# Design review: a minibinder for a YhcH/YjgK/YiaL family protein from Clostridia

The target is a YhcH/YjgK/YiaL family protein from Clostridia.

Target sequence: MIIDTLDNLGFYFGMSKELDSAISVLKHYNLSALEAGEYPDFTDWSTDSVLKILEPEIVTDEKSIPWEYHENVIDVQCVLKGGSELIGYAPRNKLSGWEYDAEHDVAYSNDECNYLPLRLEEYDFAIFFPQDAHRKIKSSGTKGYHKVVFKVPVKKRSRWSF

Starting binder sequence: SEEEEEEEEELVREMLEFIERLLEKFRRQLPDEDYREMLRRLNEMKEKGADVEEAQKLFVMLLELIRRANEEREEQQ

The predicted pose of the binder on its target:
Amino acid sequence: MIIDTLDNLGFYFGMSKELDSAISVLKHYNLSALEAGEYPDFTDWSTDSVLKILEPEIVTDEKSIPWEYHENVIDVQCVLKGGSELIGYAPRNKLSGWEYDAEHDVAYSNDECNYLPLRLEEYDFAIFFPQDAHRKIKSSGTKGYHKVVFKVPVKKRSRWSF
Amino acid sequence: SEEEEEEEEELVREMLEFIERLLEKFRRQLPDEDYREMLRRLNEMKEKGADVEEAQKLFVMLLELIRRANEEREEQQ
């Protein structure tokens, strides 16, 4: 898991071509001008990347939301101007009772553990890899704030990785 | 400074090249009118020069066209 500010985004280049594309778009383009919606297949070398611009509902009370992870995508999230989010993080192997939905590439668990609360303020980002479980606890800040979400394909391991 | 201007010019060139590759990738998915207008704007920026803000606006325009085209196909299905 990575959490940092956009000013430090350049330190995270070099992990994969697909992730580098999302990092480059987030670093160099003004995504705050986009309307909320989904922007499928926006990269020039991947057919499976998805950019989402969300307008989260403001939620100031903690909710019991299931833990989630994704097996086949890296989840890159960035809070834009006026936004504030509280997200729970834990390694997925500290949780049990996972139910995986292959159609949507998402696993859910209602298990509980001691977890790390992550606060994302405006222009903070987080990167969740397949081993990283997360859950949204709160959305606060200015009503109508936007959130960027990249769903980036994980480069599959070679058959030599057991 | 002169060094900062050269860095911005190189960045803008890379941004326009990325926009061009993305536009061509979606060529068959965009209405012909939208594709031709995007290509016209892109070529004008390449010939006359552009700054970072202008390239960013062109990128946003392209992404909005892609989103609209995708939504129209889903409604027809």

The structures and binding effects described here are all computed, plausible estimates from a structure prediction model, and none has been measured.

## Variant 1: F18H/F59V/R67L

A change was made to the binder: F18H/F59V/R67L. The predicted outcome for binding was a decline, so the starting design remained the running best. Phe18, on the binder's first helix, had packed against the target's Val25, Tyr29 and Asp44. Phe59, on the third helix, had also rested on Val25 and Tyr29. Further along that helix, Arg67 had formed a salt bridge with the target's Glu35 and a hydrogen bond with Tyr39. The model gave no dependable placement for the variant, so its new contacts are unknown. One likely factor is that leucine, being uncharged, cannot replace arginine's salt bridge, but the three mutations were not separated.

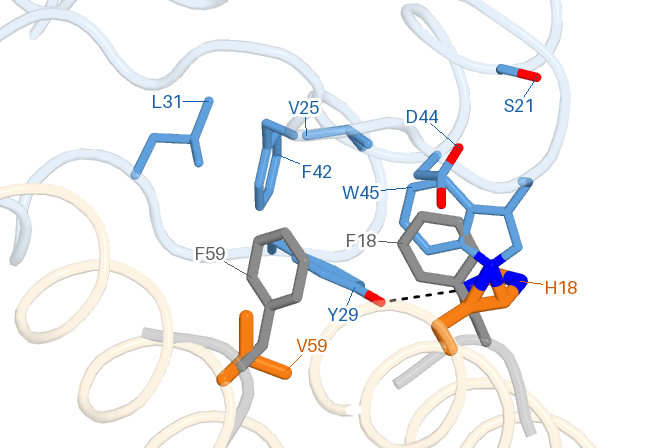
Close-up of F18H and F59V near the target's Val25, Tyr29 and Asp44, with the old side chains in gray, the new ones in orange and the target's residues in blue. Each close-up shows one of several predicted models, with close polar atoms joined by dashes; only those that persist from model to model count as bonds in the text.

## Variant 2: R21K/L22I/R67E

Given R21K/L22I/R67E, the binder was predicted to bind the target much worse, and the starting design stayed the running best. On the first helix, Arg21 had paired with the target's Asp44, while Leu22 had packed against Phe42 and Thr43. Lysine keeps the positive charge at 21, and isoleucine is still nonpolar at 22. R67E was the more drastic swap, replacing the positive partner of the target's Glu35 with a negative side chain. Repulsion there probably contributed, though the pose was too uncertain to show it and the mutations came together.

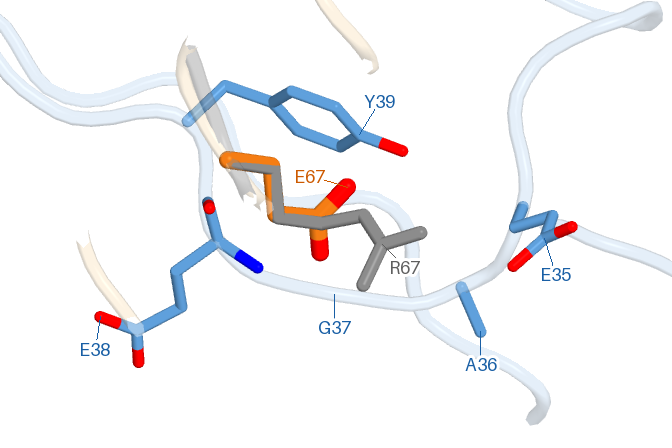
Close-up of R67E, laid onto the earlier design's pose, near the target's Glu35, Glu38 and Tyr39.

## Variant 3: Q56N/K57E/N70D

With Q56N/K57E/N70D in place, the binder's predicted affinity for the target rose sharply. This variant became the running best, and all three mutations were carried forward. They lie on the third helix. The side chain of Gln56 had hydrogen-bonded to the backbone of the target's His28 and packed on Tyr29; Asn56 instead bonded to the backbone of Asn30 and packed on that residue. Position 57 had no steady target contact before or after, and residue 70 stayed against Pro40. Elsewhere, Leu63 gained contact with Phe42, while Lys25 lost its packing on Thr43 and its hydrogen bond to the backbone of Ser46. Asparagine's shorter side chain may suit the new contact at Asn30, but this exchange of contacts does not explain so large a predicted gain.

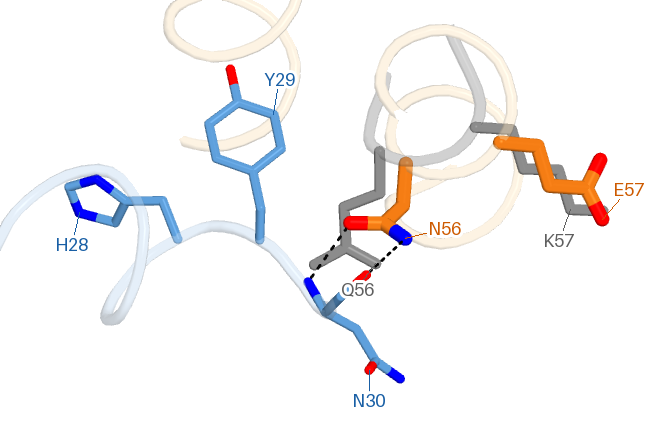
Close-up of Q56N and K57E near the target's His28, Tyr29 and Asn30.

## Variant 4: N56L/E64I/R67W

The model estimated that N56L/E64I/R67W strongly diminished binding, and the running best was kept. All three positions are on the third helix. Asn56 had held the backbone of the target's Asn30. Glu64 had hydrogen-bonded to Tyr39 and to the backbone of Glu35, despite the like charge nearby, and Arg67 had bridged to Glu35. No reliable pose emerged for the variant. Leucine and isoleucine side chains cannot form hydrogen bonds, and tryptophan cannot form a salt bridge, so lost polar contacts are a reasonable explanation. The share of each mutation is unknown.

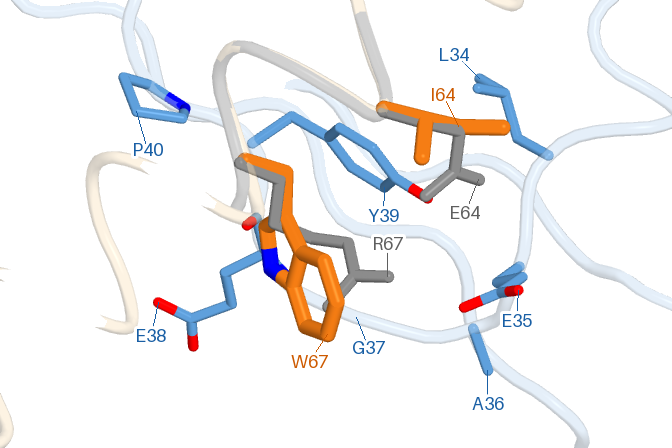
Close-up of E64I and R67W, laid onto the earlier design's pose, near the target's Leu34, Glu35 and Tyr39.

## Variant 5: I19F

A single change was made to the binder: I19F. The predicted outcome for binding was a decline, and Ile19 stayed in the running best. This first-helix residue had only a slight contact with the target's Tyr29, and the larger, aromatic phenylalanine did no more. Nearby, Glu14 even gained a hydrogen bond to His28. The listed contacts therefore do not explain the result, although this variant does isolate the mutation as its source.

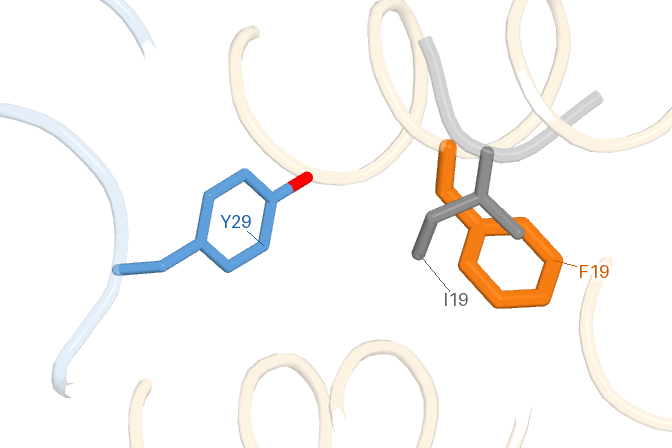
Close-up of I19F near the target's Tyr29.

## Variant 6: R21P/L63M/E75R

Given R21P/L63M/E75R, the binder was predicted to bind the target about equally well, and the running best was left unchanged. Proline at 21 still packed on the target's Asp44 but, having no charge, lost the salt bridge. On the third helix, Met63 kept Leu34 and Tyr39 but lost Phe42, while residue 75 had no steady target contact in either form. Glu14 gained a hydrogen bond and packing at His28. Lys25 gained packing on Asp44 but lost both its salt bridge with Asp41 and its hydrogen bond to that residue's backbone, and Phe18 lost Asp44. These gains and losses may have offset one another.

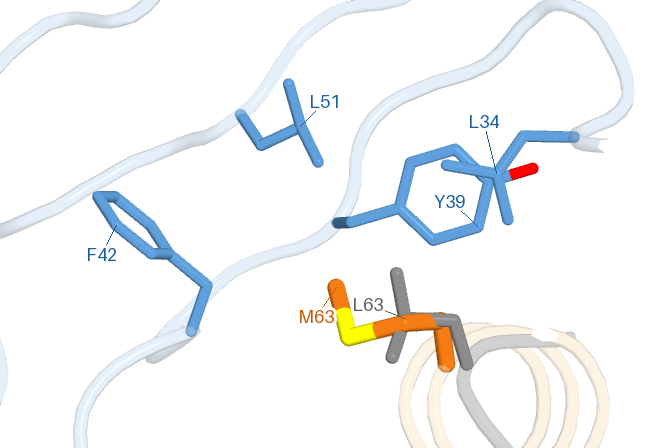
Close-up of L63M near the target's Leu34, Tyr39 and Phe42.

## Variant 7: F26M/F59L/V60E

With F26M/F59L/V60E, the binder's predicted affinity for the target fell steeply, so the running best stood. Phe26, on the first helix, had packed on the target's Phe42. On the third helix, Phe59 had covered Tyr29 and Val60 had sat against Ala33. No trustworthy pose was available for the replacements. Methionine and leucine are still nonpolar, whereas V60E sets a charged group where a nonpolar one had met alanine. That mismatch is a plausible contributor, but the variant does not isolate it.

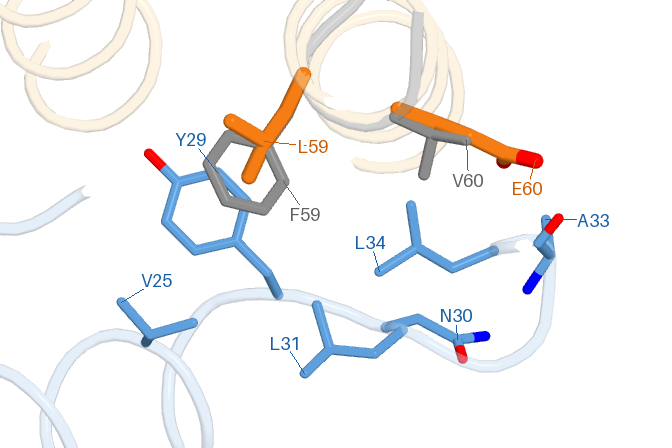
Close-up of F59L and V60E, laid onto the earlier design's pose, near the target's Tyr29, Ala33 and Leu34.

## Variant 8: E14D/F18W/R67Y

The model estimated that E14D/F18W/R67Y strongly diminished binding, and none of the three was carried forward. Glu14 had made only light contact with the target's Tyr29. Phe18, one turn along the same helix, had packed on Val25, Tyr29 and Asp44, and Arg67 had its salt bridge with Glu35. The variant's pose was too uncertain to reveal new contacts. Tyrosine lacks the positive charge to pair with Glu35, which may have mattered, but the larger tryptophan or the shorter aspartate could also have played a part.

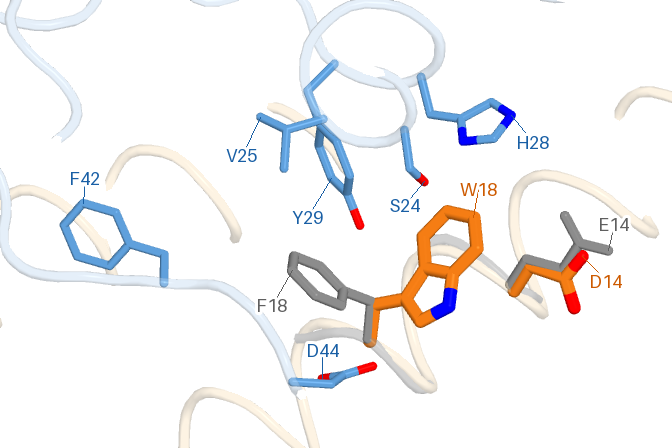
Close-up of E14D and F18W, laid onto the earlier design's pose, near the target's Val25, His28 and Tyr29.

## Variant 9: R21E/N56G/F59R

A change was made to the binder: R21E/N56G/F59R. The predicted outcome for binding was a large decline, and the running best did not change. Arg21 had paired with the target's Asp44, Asn56 had used its side chain to hold the backbone of Asn30, and Phe59 had packed on Tyr29. Where the new side chains would settle could not be predicted with confidence. Glutamate at 21 would place like charges near each other at Asp44, a likely penalty. Glycine also removes the side chain that reached Asn30, so the blame cannot be assigned to one mutation.

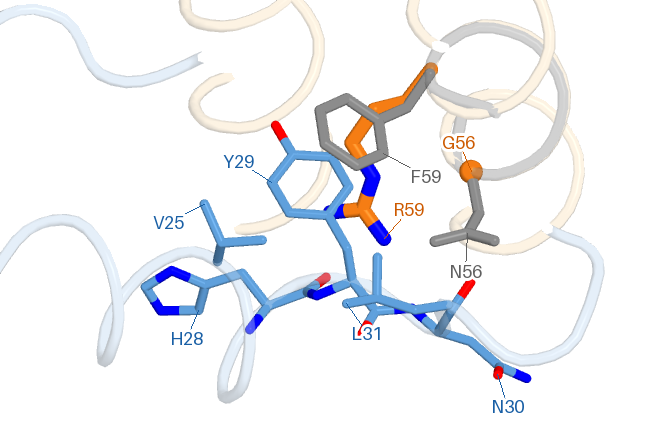
Close-up of N56G and F59R, laid onto the earlier design's pose, near the target's Tyr29, Asn30 and Leu31.

## Variant 10: L11I/E14D/M15R

Given L11I/E14D/M15R, the binder was predicted to bind the target much worse, and the running best was retained. These first-helix positions face the target's His28 and Tyr29. Leu11 had packed on His28, but Ile11 made no steady contact, and Asp14 lost the light touch on Tyr29. Met15 had packed on Tyr29 and hydrogen-bonded to it through its own backbone. Arg15 packed on both target residues and its side chain bonded to the backbone of His28. Elsewhere, Phe18 lost Val25 and Lys25 lost its salt bridge with Asp41. The losses probably outweighed what arginine gained.

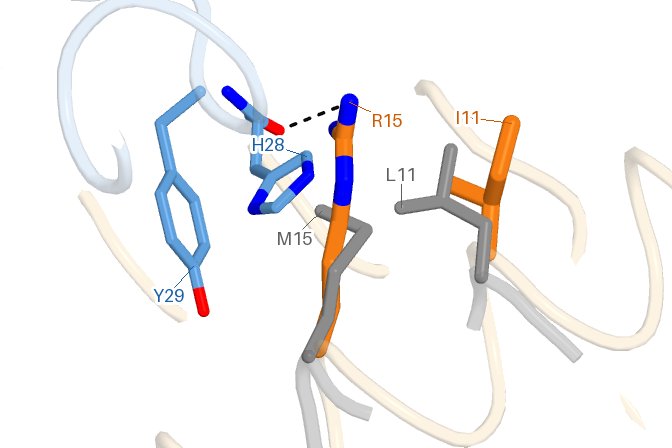
Close-up of L11I and M15R near the target's His28 and Tyr29.

## Variant 11: R21H/N56D/V60I

With R21H/N56D/V60I, the binder's predicted affinity for the target fell steeply, and the running best kept its place. Before the change, Arg21 had bridged to the target's Asp44, Asn56 had bonded to the backbone of Asn30, and Val60 had packed on Ala33. The model could not place the variant reliably. Histidine is usually mostly uncharged near neutral pH, so a weaker attraction to Asp44 is one possible cause. Aspartate's added charge and isoleucine's extra bulk were not tested apart from it.

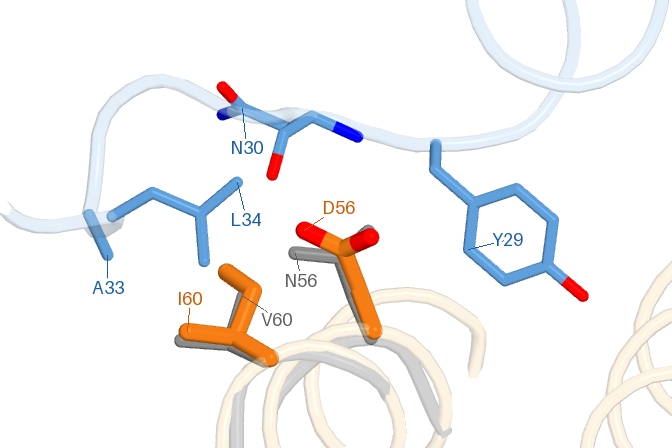
Close-up of N56D and V60I, laid onto the earlier design's pose, near the target's Asn30, Ala33 and Leu34.

## Variant 12: E14Y/L22E/E64D

The model estimated that E14Y/L22E/E64D strongly diminished binding, and the running best was unchanged. Leu22 had packed on the target's Phe42. Glu64 had hydrogen-bonded to Tyr39 and to the backbone of Glu35, while Glu14 had only brushed Tyr29. No firm pose showed what replaced these contacts. L22E exchanges a nonpolar side chain against an aromatic ring for a charged one, a probable cost. Aspartate keeps the charge at 64 but is shorter, and its effect remains mixed with the others.

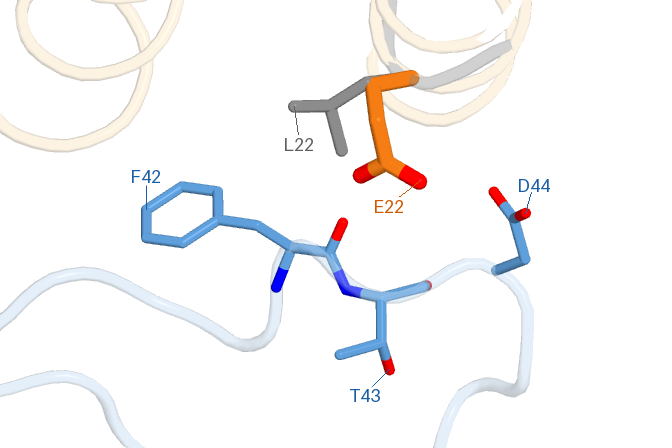
Close-up of L22E, laid onto the earlier design's pose, near the target's Phe42, Thr43 and Asp44.

## Variant 13: K25Q

A single change was made to the binder: K25Q. The predicted outcome for binding was a decline, and Lys25 stayed in the running best. From the first helix, Lys25 had formed a salt bridge with the target's Asp41 and hydrogen bonds to the backbone of Asp41 and Thr43. Gln25 kept only a hydrogen bond, now to the backbone of Asp44, although Ile19 gained packing on Tyr29. Glutamine is neutral and cannot form the salt bridge, which likely explains at least part of the drop.

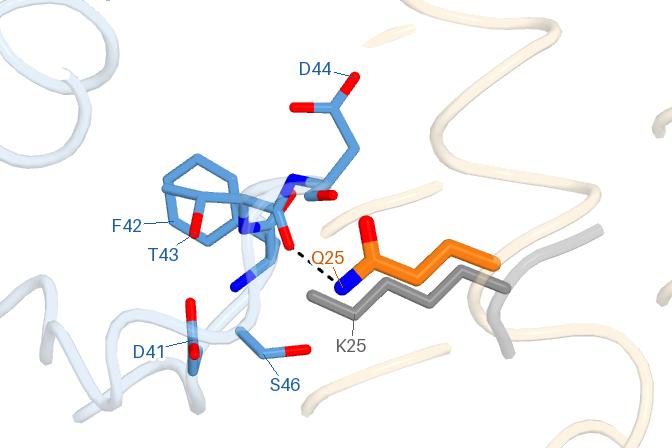
Close-up of K25Q near the target's Asp41, Thr43 and Asp44.

## Variant 14: P31S

Given P31S, the binder was predicted to bind the target better. The variant became the running best, with Ser31 carried forward. Residue 31 lies in a binder loop and had no steady target contact as either proline or serine. Elsewhere, Arg68 gained a salt bridge with the target's Glu35, while Arg21 lost its packing on Asp44. The added charge pairing may have helped, but the contacts do not show how a change in this loop would produce it.

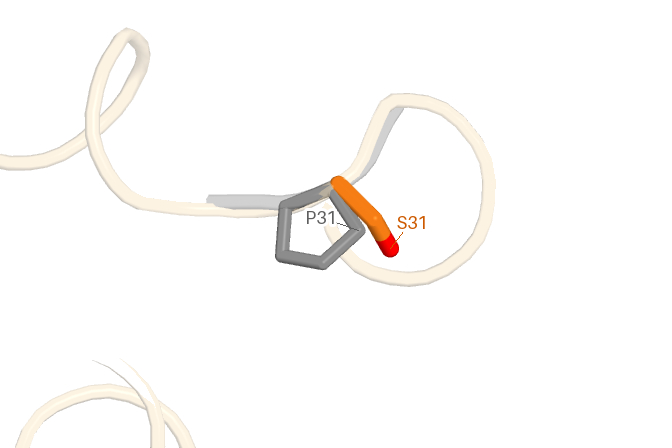
Close-up of P31S in the binder loop, where no target residue is close enough to be drawn.

## Variant 15: F18N/F26V/L63M

With F18N/F26V/L63M, the binder's predicted affinity for the target rose. This variant became the running best, and its three mutations were carried forward. Phe18 had packed on the target's Val25, Tyr29 and Asp44; the smaller, polar Asn18 only grazed Ser24, His28 and Tyr29. Val26 kept Asp41 but lost Phe42. Met63 kept Leu34, Tyr39 and Phe42 and added Asp41. Around them, Glu14 gained a hydrogen bond to His28, Met15 packed on His28, and Ile19 packed on Tyr29. Against that, Lys25 lost its bond to the backbone of Asp41, Phe59 lost Phe42, and Arg67 lost Glu38. The new contacts along the first helix may have compensated for the lost aromatic packing, but no single mutation can be credited.

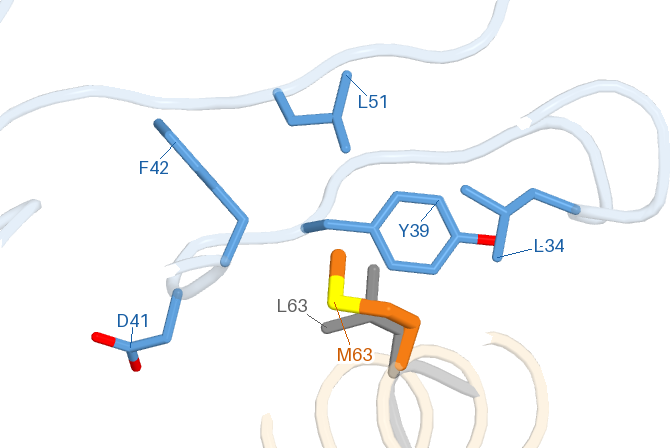
Close-up of L63M near the target's Leu34, Tyr39, Asp41 and Phe42.

## Variant 16: E14M/I66V/E74K

The model estimated that E14M/I66V/E74K diminished binding, and the running best was kept. Met14 packed on the target's His28 but gave up Glu14's hydrogen bond to it. On the third helix, Val66 kept Pro40 but lost Asp41, while Lys74 gained a salt bridge with Glu38. Other contacts also disappeared: Met15 with His28, Leu22 with Asp41, and the salt bridge between Lys25 and Asp41. The new charge pair probably did not make up for these losses.

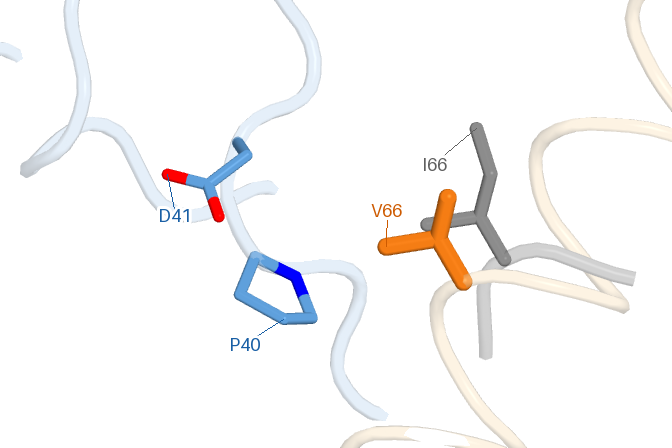
Close-up of I66V near the target's Pro40 and Asp41.

## The overall best design

The best design overall was variant 15, predicted to bind far better than the start. It combines Q56N/K57E/N70D, P31S and F18N/F26V/L63M.

Best binder sequence: SEEEEEEEEELVREMLENIERLLEKVRRQLSDEDYREMLRRLNEMKEKGADVEEANELFVMLMELIRRADEEREEQQ

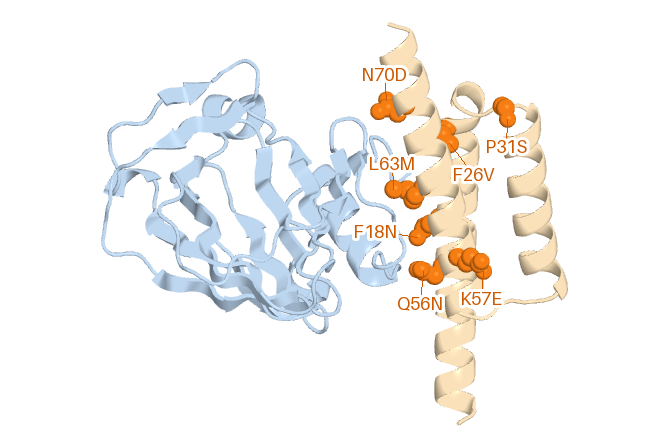
The whole complex, with the target in pale blue, the binder in pale orange and the side chains that differ from the start shown as orange spheres.

## What this target wants from a binder

The predictions favor positive charge opposite the target's acidic residues. Lys25 has the clearest support, because K25Q alone lowered predicted binding. Arg67 faces Glu35, and leucine, glutamate, tryptophan and tyrosine all accompanied declines there, though always alongside other mutations. Arg21 pairs with Asp44 but looks less essential: proline was tolerated in one combination, while lysine, glutamate and histidine appeared in poorer ones.

Nonpolar side chains appear to suit Leu22, Phe59, Val60, Met63 and Ile66, which meet the stretch from Val25 to Thr43. Charge at 22, 59 or 60 is best avoided, although no variant tested it alone. Size matters too: I19F alone was predicted to be harmful. Yet large aromatics are not needed everywhere, since Asn18 and Val26 belong to the best design.

Polar side chains have a place as well. Asn56 reaches the backbone of Asn30, and Glu64 bonds with Tyr39 and the backbone of Glu35. Replacements at both positions came only in poorer combinations. Near His28 and Tyr29, the predictions favor keeping Glu14 and Met15, again with shared evidence. Ser31 is worth keeping even without a direct contact to explain it. The most useful next step would be to test the grouped mutations singly.